An arginine sits in the middle of this binding site, on a helix it shares with several other positively charged residues, and next to a patch of hydrophobic side chains. The target is a RelE/StbE family mRNA interferase toxin from a type II toxin-antitoxin system of Candidatus Uhrbacteria, and the binder is an antibody Fv. The structures and binding effects described here all come from computation rather than measurement.

Target sequence: MYVIVPSKRFRRQVKQLRKADSKLLDQLNGAIETLRLGKTLPRQNNDHSLMGSMRKFRECHIAPDWLLIYRKDEKVLLLELTATGTHTKLFD

Starting antibody: VH: EVQLQESGAELMKPGASVKISCKATGYSFSSSNIEWIKQRPGHSLEWIGEINASYEYTYYNEKVKGKVTFTADASSNTAYMQLSSLTSEDSAVYYCARIPPAESYWGQGTTLTVSS VL: DIELTQSPATLSVTPGDSVSLSCRASQSIGDNLHWYQQKSHESPRLLIKYASTLQSGIPSRFSGSGSGTDFTLSINSVETEDFGVYFCQQNKGVPFTFGGGTKLDIK

Co-folded model of the target and the binder:
């Protein structure tokens, strides 16, 4: 079991997602619950490490163009929720 | 078995504040929203807002801005709603609930009576 | 805010009748419409989510249909335990809103 630690950025973004799309938020919640339990995400989420200086972070696809950026600290069982949004809003 | 257990009925004077609790058992509320819903006698249901303890956000209906504050204690699996500056218009049954897309569970309701 | 208008306000029927309850949204909400039953002195109970998905433990005489702005809850052959108030609720956008309710009474 991991303890969830949301970033300020994630809190703002998930609140906006709640406003815009309740079904997508439910998909996000399901993925986060899977991660909190220490389980592997299904293949369709395309869960993978980021590159370069961000290689401690992972990204997964909640929907084709909706991502969750997160980091697990396995030593202290923390699930850090870094950001969520479209690829453009998160990287460009 | 999932249950939402609310605190007991409250009789309050105008101008006071009250804090209603909602304890979840049978699941951790850490990854789902708790909704707060008001129902005055003979009236429909009114969504007050929600709290997500894990994501650490709240969302308030604009109609209750400044009246209501949500908090939560993840260690006790308990959500709270505080109403301030009570008036007779605040007399109602208050529910905590989970609603779609989540699986639906409702507290038993907390009756608040504000007597003048 | 997205308004939900339920009609009729009250519907008086004899057990065995079939009925339809209407909910109309002030703007398109897709299938983001849910139906609840509330009996006297009880919490609401979810019957149908997402317009047409019958919830576990709800009798098959209940069904839901519609999308966009017009939604219907149907009860085929009403039973005495079905009397109460029915609410629709939307979760397309915040604030979430409920309809005014339809009271189903025995004739």
């Amino acid at each position: 079991m991991y303890v969830i630690v949301p970033s300020k950025r994630f809190r703002r973004q998930v609140k906006q997602l709640r406003k815009a799309d309740s079904k997508l938020l439910d998909q996000l919640n399901g993925a986060i619950e899977t991660l909190r339990l220490g389980k592997t995400l299904p293949r369709q989420n395309n869960d993978h490490s980021l590159m370069g200086s961000m290689r401690k972070f992972r990204e997964c696809h909640i929907a084709p163009d909706w991502l969750l950026i997160y980091r697990k600290d396995e030593k202290v069982l923390l699930l850090e929720l870094t950001a969520t949004g479209t690829h453009t809003k998160l990287f460009d | 078995e999932v249950q939402l257990q609310e605190s007991g009925a409250e009789l309050m004077k105008p101008g006071a504040s009250v804090k209603i609790s909602c304890k979840a058992t049978g699941y951790s509320f850490s990854s789902s929203n708790i909704e707060w819903i008001k129902q005055r006698p003979g009236h429909s249901l009114e969504w007050i807002g929600e709290i997500n303890a894990s994501y650490e956000y709240t969302y308030y209906n604009e109609k209750v801005k400044g009246k209501v504050t949500f908090t939560a204690d993840a260690s006790s699996n308990t959500a709270y709603m505080q109403l301030s500056s009570l008036t007779s218009e605040d007399s109602a049954v208050y529910y905590c609930a989970r609603i779609p897309p989540a699986e639906s569970y409702w507290g038993q309701g907390t009756t608040l009576t504000v007597s003048s | 805010d997205i308004e939900l208008t339920q009609s009729p306000a009250t519907l008086s029927v004899t057990p065995g009748d079939s009925v339809s309850l209407s909910c109309r949204a002030s703007q398109s909400i897709g299938d983001n419409l849910h139906w609840y039953q509330q009996k006297s002195h009880e919490s609401p109970r979810l019957l149908i989510k997402y317009a047409s998905t019958l919830q576990s433990g709800i009798p098959s005489r209940f069904s839901g249909s519609g999308s966009g702005t017009d939604f219907t809850l149907s009860i085929n052959s009403v039973e005495t335990e079905d009397f109460g108030v029915y609410f629709c609720q939307q979760n397309k956008g915040v604030p979430f809103t409920f309809g005014g309710g339809t009271k189903l009474d025995i004739k």

Numbering runs sequentially along each chain. Antibody residues carry a VH or VL label, and unlabelled residues belong to the target.

In the starting model, that arginine, Arg18, formed salt bridges with VH Glu35 and VH Glu50 and lay against VL Phe96. VH Tyr55 reached into the hydrophobic patch, while VL Asp31 paired with Lys23. Each step was compared with the parent sequence, meaning the best design up to that point.

The first step combined VH S30M and VH Y57R. The serine, in CDR-H1, had grazed Ile4 and Arg36, and the tyrosine, in CDR-H2, had packed against Val14. The pair was predicted to weaken binding greatly, and no reliable complex emerged. An arginine near Lys15 and Arg18 may have been repelled, although the two substitutions could not be judged separately.

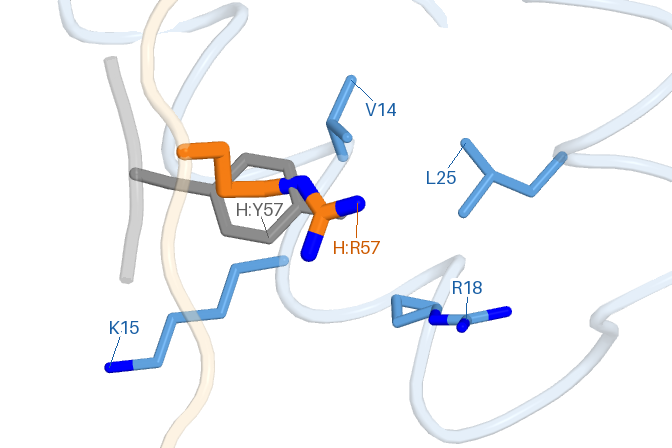
VH Y57R near Val14, Lys15 and Arg18, with the old side chain in gray, the new one in orange and target residues in blue. Throughout, dashed lines are the polar contacts of just the one model drawn; the description keeps to bonds found in a majority of the models.

Next came VH Y55V with VL G93E. The tyrosine had contacted Phe10, Val14, Asn29, Ile32 and Leu81 and hydrogen bonded to Asn29, while the CDR-L3 glycine had only brushed Lys19. This was a far poorer predicted binder, again without a trustworthy docked arrangement. Shrinking such a well-connected ring was the likelier cause, but this step did not isolate it.

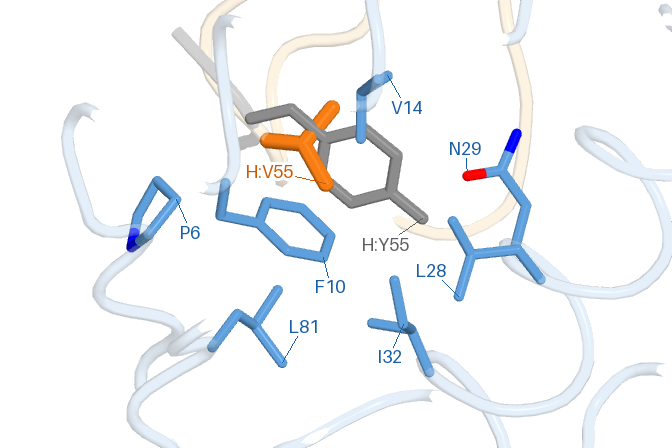
VH Y55V beside Phe10, Val14, Asn29, Ile32 and Leu81.

VH Y59E replaced a CDR-H2 tyrosine that had rested against Lys15 and Lys19. The substitution was predicted to strengthen binding and entered the parent sequence. The glutamate formed a salt bridge with Lys15, a plausible gain on so positive a helix. Hydrogen bonds also appeared from VH Ser28 to Glu33 and from VH Asn33 to Asn29, so the benefit may not have been purely local.

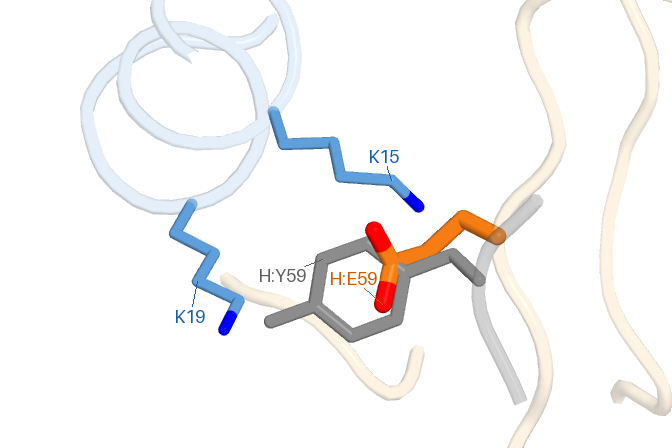
VH Y59E with Lys15 and Lys19.

In CDR-H1, VH S31L changed a serine that by then made only glancing contact with Asp26, Asn29 and Glu33. It was predicted to boost binding substantially and was carried forward. The leucine packed against Asn29, Ile32 and Glu33, and nearby VH Phe29 met Arg36. Several hydrogen bonds to Glu33 and Asn29 disappeared, suggesting that covering the edge of the hydrophobic patch was worth more than those polar contacts.

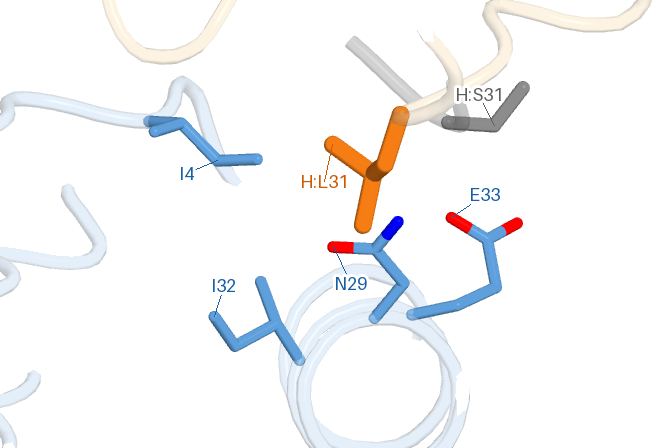
VH S31L among Ile4, Asn29, Ile32 and Glu33, with the old binder overlaid on the new pose.

The following step paired VH S54V with VH E59Y, which restored the original tyrosine. The CDR-H2 serine had lain loosely near Ile4 and Pro6, and the glutamate had been bridging to both Lys15 and Lys19. The result was a better predicted binder, and both substitutions joined the parent sequence.

The valine packed against Ile4, as VH Phe29 now did too. The tyrosine lay along Lys15, Arg18 and Lys19 and hydrogen bonded to the Lys15 backbone. Added packing may have outweighed the lost salt bridges, but neither substitution could be given the credit alone.

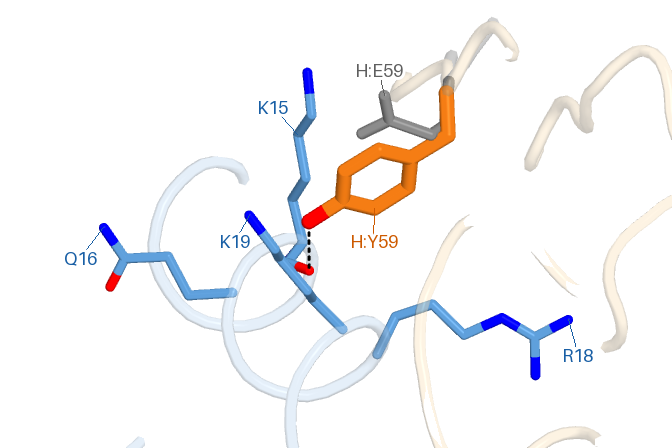
VH E59Y alongside Lys15, Gln16, Arg18 and Lys19.

VH Y57Q exchanged a ring that now spanned Val14, Lys15 and Arg18 for a flexible amide. Binding was predicted to diminish sharply. The glutamine touched Arg11 and Lys15 and hydrogen bonded to the Arg11 backbone, but it left Val14 and Arg18, and VH Phe29 lost its contacts as well. A new hydrogen bond apparently could not replace a broad, flat packing surface.

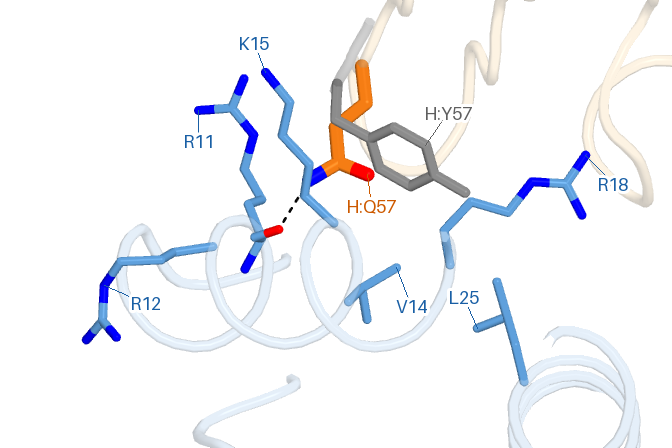
VH Y57Q near Arg11, Val14, Lys15 and Arg18.

With VH V54I, the side chain facing Ile4 grew by one carbon. Predicted binding stayed about the same, and the parent sequence kept its valine. Isoleucine made the same contact, so the extra carbon seemed to find nothing more to cover.

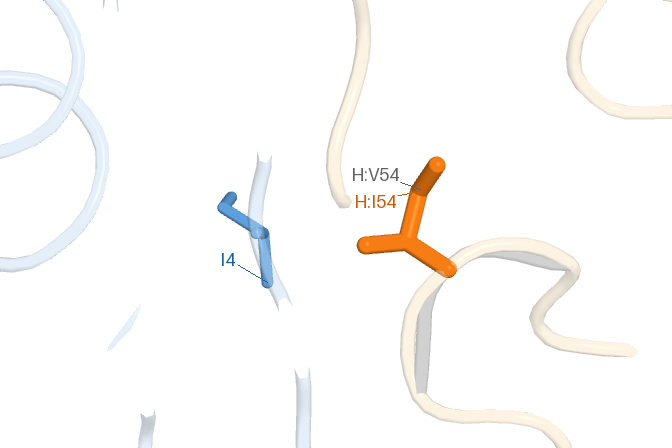
VH V54I next to Ile4.

VH Y59H was then tried with VL F96R. The tyrosine had lain along Lys15, Arg18 and Lys19, and the CDR-L3 phenylalanine against Arg18. The pair left predicted binding essentially unchanged and was not retained. Histidine reproduced the tyrosine's contacts, including the backbone hydrogen bond. The new arginine hydrogen bonded to Ser22 and the Arg18 backbone but brought its charge close to that of Arg18, so gains and costs may have cancelled.

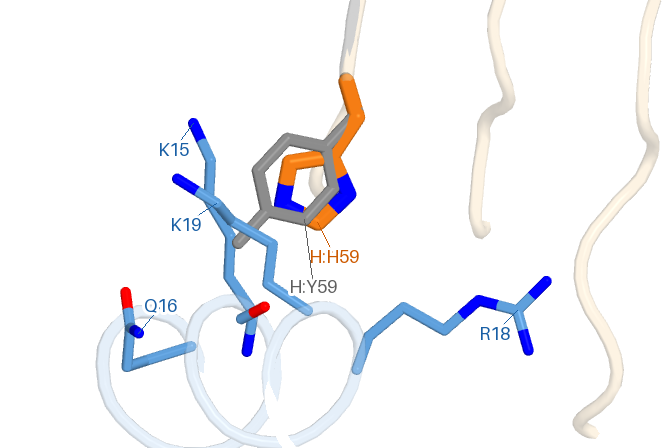
VH Y59H with Lys15, Gln16, Arg18 and Lys19.

VH L31F put an aromatic ring in place of the leucine touching Asn29 and Ile32. This was predicted to weaken binding. Phenylalanine kept both contacts and added Ile4 and Glu33, so the contacts did not explain the loss. Perhaps the rigid ring fitted less comfortably than the branched leucine.

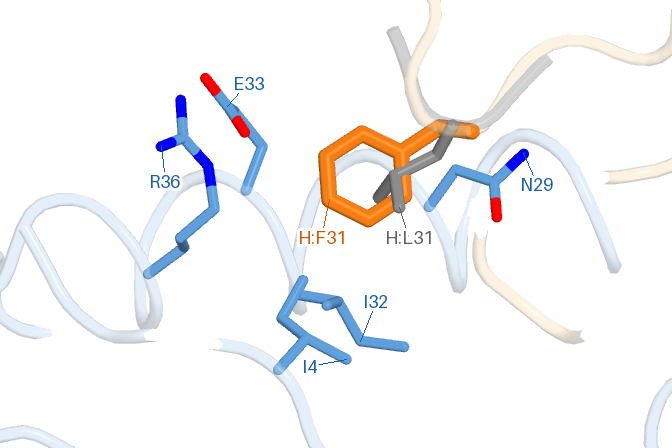
VH L31F among Ile4, Asn29, Ile32, Glu33 and Arg36.

VH Y55V returned as a single substitution, with the tyrosine still seated among Phe10, Val14, Ile32 and Leu81 and bonded to Asn29. The variant was a much poorer predicted binder, and it could not be placed on the target with confidence. This substitution was therefore damaging on its own, probably because valine is too short to fill the patch and has no hydroxyl for Asn29.

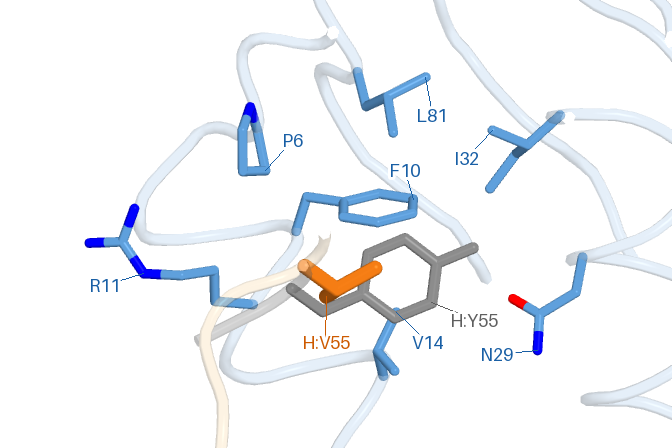
VH Y55V facing Phe10, Val14, Asn29, Ile32 and Leu81.

VH N33R lengthened a CDR-H1 residue that had only skimmed Arg18. It was predicted to diminish binding markedly. The new arginine set one positive charge beside another, and VH Leu31 came away from Asn29 and Ile32. Both repulsion and crowding could have contributed.

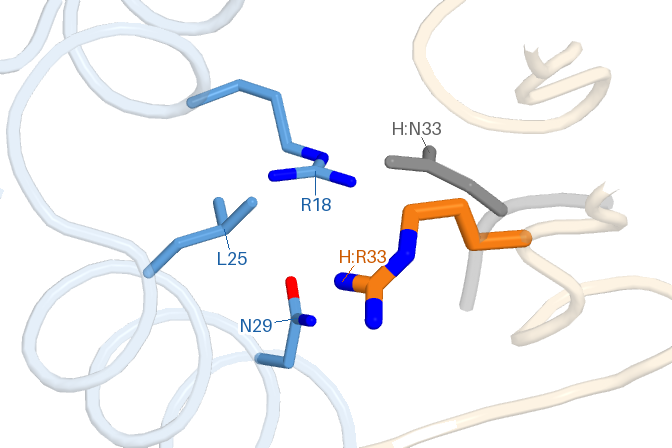
VH N33R near Arg18, Leu25 and Asn29.

Another step changed that same lightly engaged asparagine, through VH N33Y, and added VH Y59W at the tyrosine lining Lys15, Arg18 and Lys19. Together they were predicted to weaken binding severely. VH Tyr33 reached Arg18 and Leu25, while the tryptophan held the two lysines but lost Arg18 and the backbone hydrogen bond. VH Phe29 also disengaged. Extra bulk on either side of Arg18 may have shifted the antibody, though it was unclear which substitution mattered more.

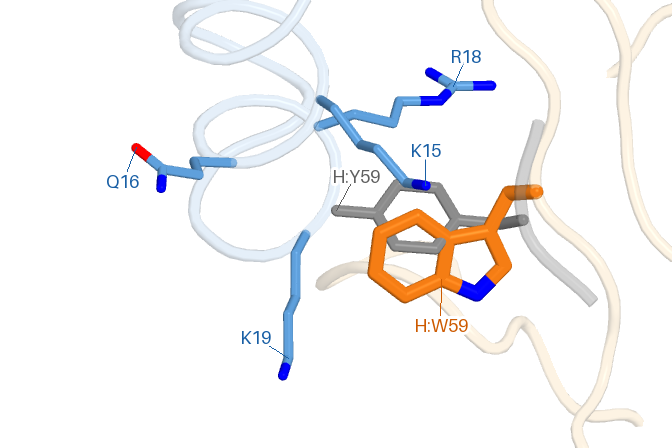
VH Y59W beside Lys15, Gln16, Arg18 and Lys19.

VH F29Y and VH V54L altered two residues that shared Ile4, the phenylalanine also touching Arg36. Predicted binding fell a long way. The leucine still met Ile4, but the tyrosine gave up both partners and only grazed Glu33, and VH Leu31 lost its packing. Either the added hydroxyl or the differently branched leucine could have unsettled this corner.

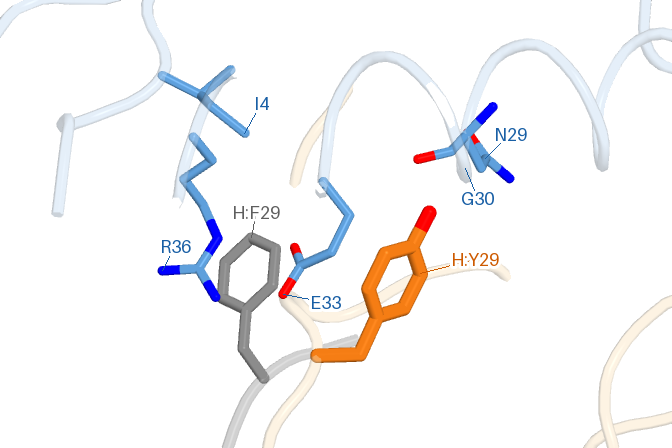
VH F29Y near Ile4, Asn29, Glu33 and Arg36.

VH Y55L offered a mid-sized hydrophobic side chain in place of the tyrosine that spanned the patch and bonded to Asn29. It made a far poorer predicted binder. Of the tyrosine's partners, leucine retained only Phe10, and VH Phe29 and VH Glu56 lost contacts too. Taken with valine, this suggested that the position needs the ring's reach, and possibly its hydroxyl, as well as hydrophobicity.

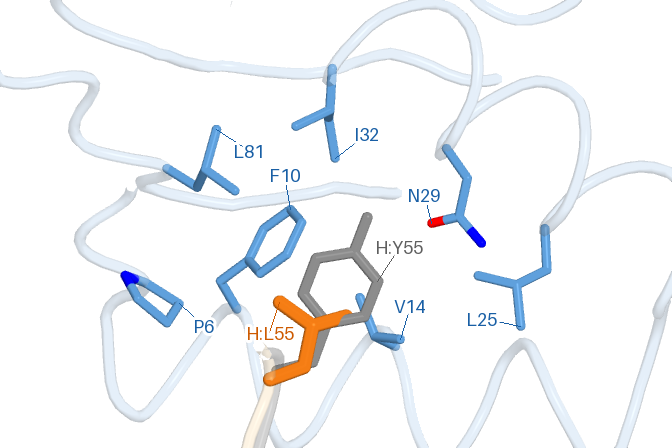
VH Y55L with Phe10, Val14, Asn29, Ile32 and Leu81.

VH T58N changed a CDR-H2 threonine whose backbone hydrogen bonded to Lys15. The predicted effect on binding was negligible, and the threonine stayed. Asparagine preserved the bond, as expected for a contact made by the main chain.

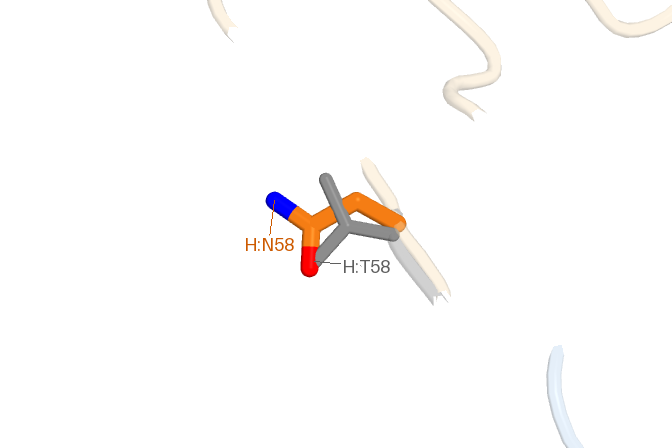
VH T58N, with no target residue close enough to be drawn.

VH Y57F removed the hydroxyl from the ring covering Val14, Lys15 and Arg18. The variant was about level with the parent sequence in predicted binding and was not adopted. Phenylalanine kept all three contacts. Set against the glutamine and arginine variants, this pointed to the ring as the useful part.

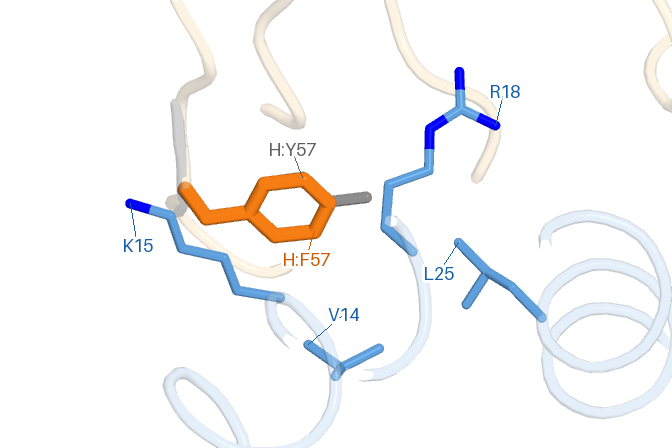
VH Y57F against Val14, Lys15 and Arg18.

VH T58A trimmed the threonine whose backbone held Lys15 down to a methyl side chain. Predicted binding again held steady, and the parent sequence stood. The hydrogen bond survived, although VL Val94 slipped off Lys19. The side chain here appeared to matter little.

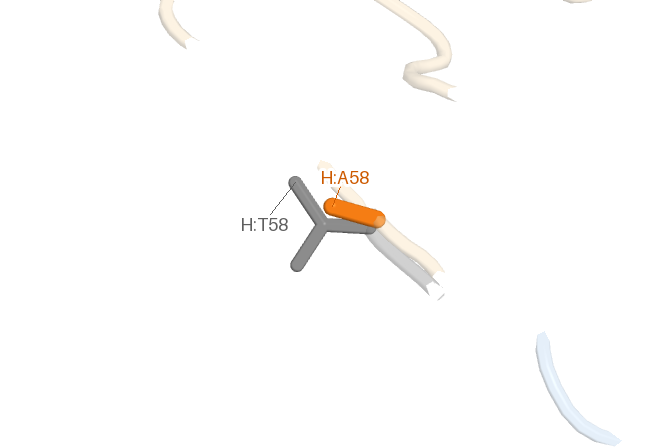
VH T58A, shown without target residues because none lies near enough.

VH L31R introduced a long, charged side chain where leucine had packed against Asn29 and Ile32. It was predicted to diminish binding greatly. The arginine lay against Glu33 without forming a salt bridge and abandoned both of the leucine's partners, while VH Phe29 and VH Glu56 lost their packing. Alongside serine and phenylalanine, it suggested that this spot suits a nonpolar side chain of moderate size.

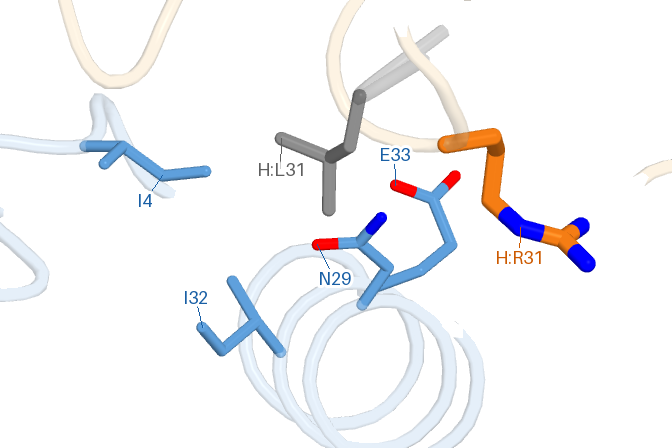
VH L31R among Ile4, Asn29, Ile32 and Glu33.

The best design overall was the one reached in the fifth step. It differed from the start only by VH S31L and VH S54V, since VH position 59 had returned to tyrosine. It was a far better predicted binder than the starting antibody, with a confidently modelled interface.

Final antibody: VH: EVQLQESGAELMKPGASVKISCKATGYSFSLSNIEWIKQRPGHSLEWIGEINAVYEYTYYNEKVKGKVTFTADASSNTAYMQLSSLTSEDSAVYYCARIPPAESYWGQGTTLTVSS VL: DIELTQSPATLSVTPGDSVSLSCRASQSIGDNLHWYQQKSHESPRLLIKYASTLQSGIPSRFSGSGSGTDFTLSINSVETEDFGVYFCQQNKGVPFTFGGGTKLDIK

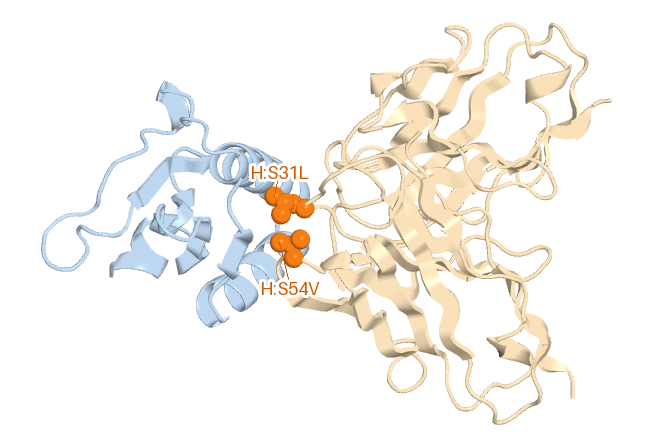
The final complex, with the target in pale blue, the binder in pale orange and the side chains that differ from the start as orange spheres.

For this target, the predictions favored a well-covered hydrophobic patch. Tyrosine at VH 55 filled the space among Phe10, Val14, Ile32 and Leu81 and bonded to Asn29. Around it, the preferred residues were leucine at VH 31 and valine or isoleucine at VH 54, with VH Phe29 resting on Ile4 and Arg36.

Along the positive helix, they favored an aromatic ring at VH 57, either tyrosine or phenylalanine. VH 59 was more flexible, accommodating glutamate, tyrosine or histidine in different settings, and VH 58 contributed through its backbone. VH Glu35 and VH Glu50 paired with Arg18, and VL Asp31 with Lys23, in both the starting and final models, though none was ever substituted.

The predictions argued against smaller aliphatic side chains at VH 55, flexible polar ones at VH 57, phenylalanine or arginine at VH 31, and arginine or probably other bulky residues at VH 33. Substitutions that pulled VH Phe29 or VH Leu31 off the target consistently came with weaker predicted binding, even when they made new contacts of their own.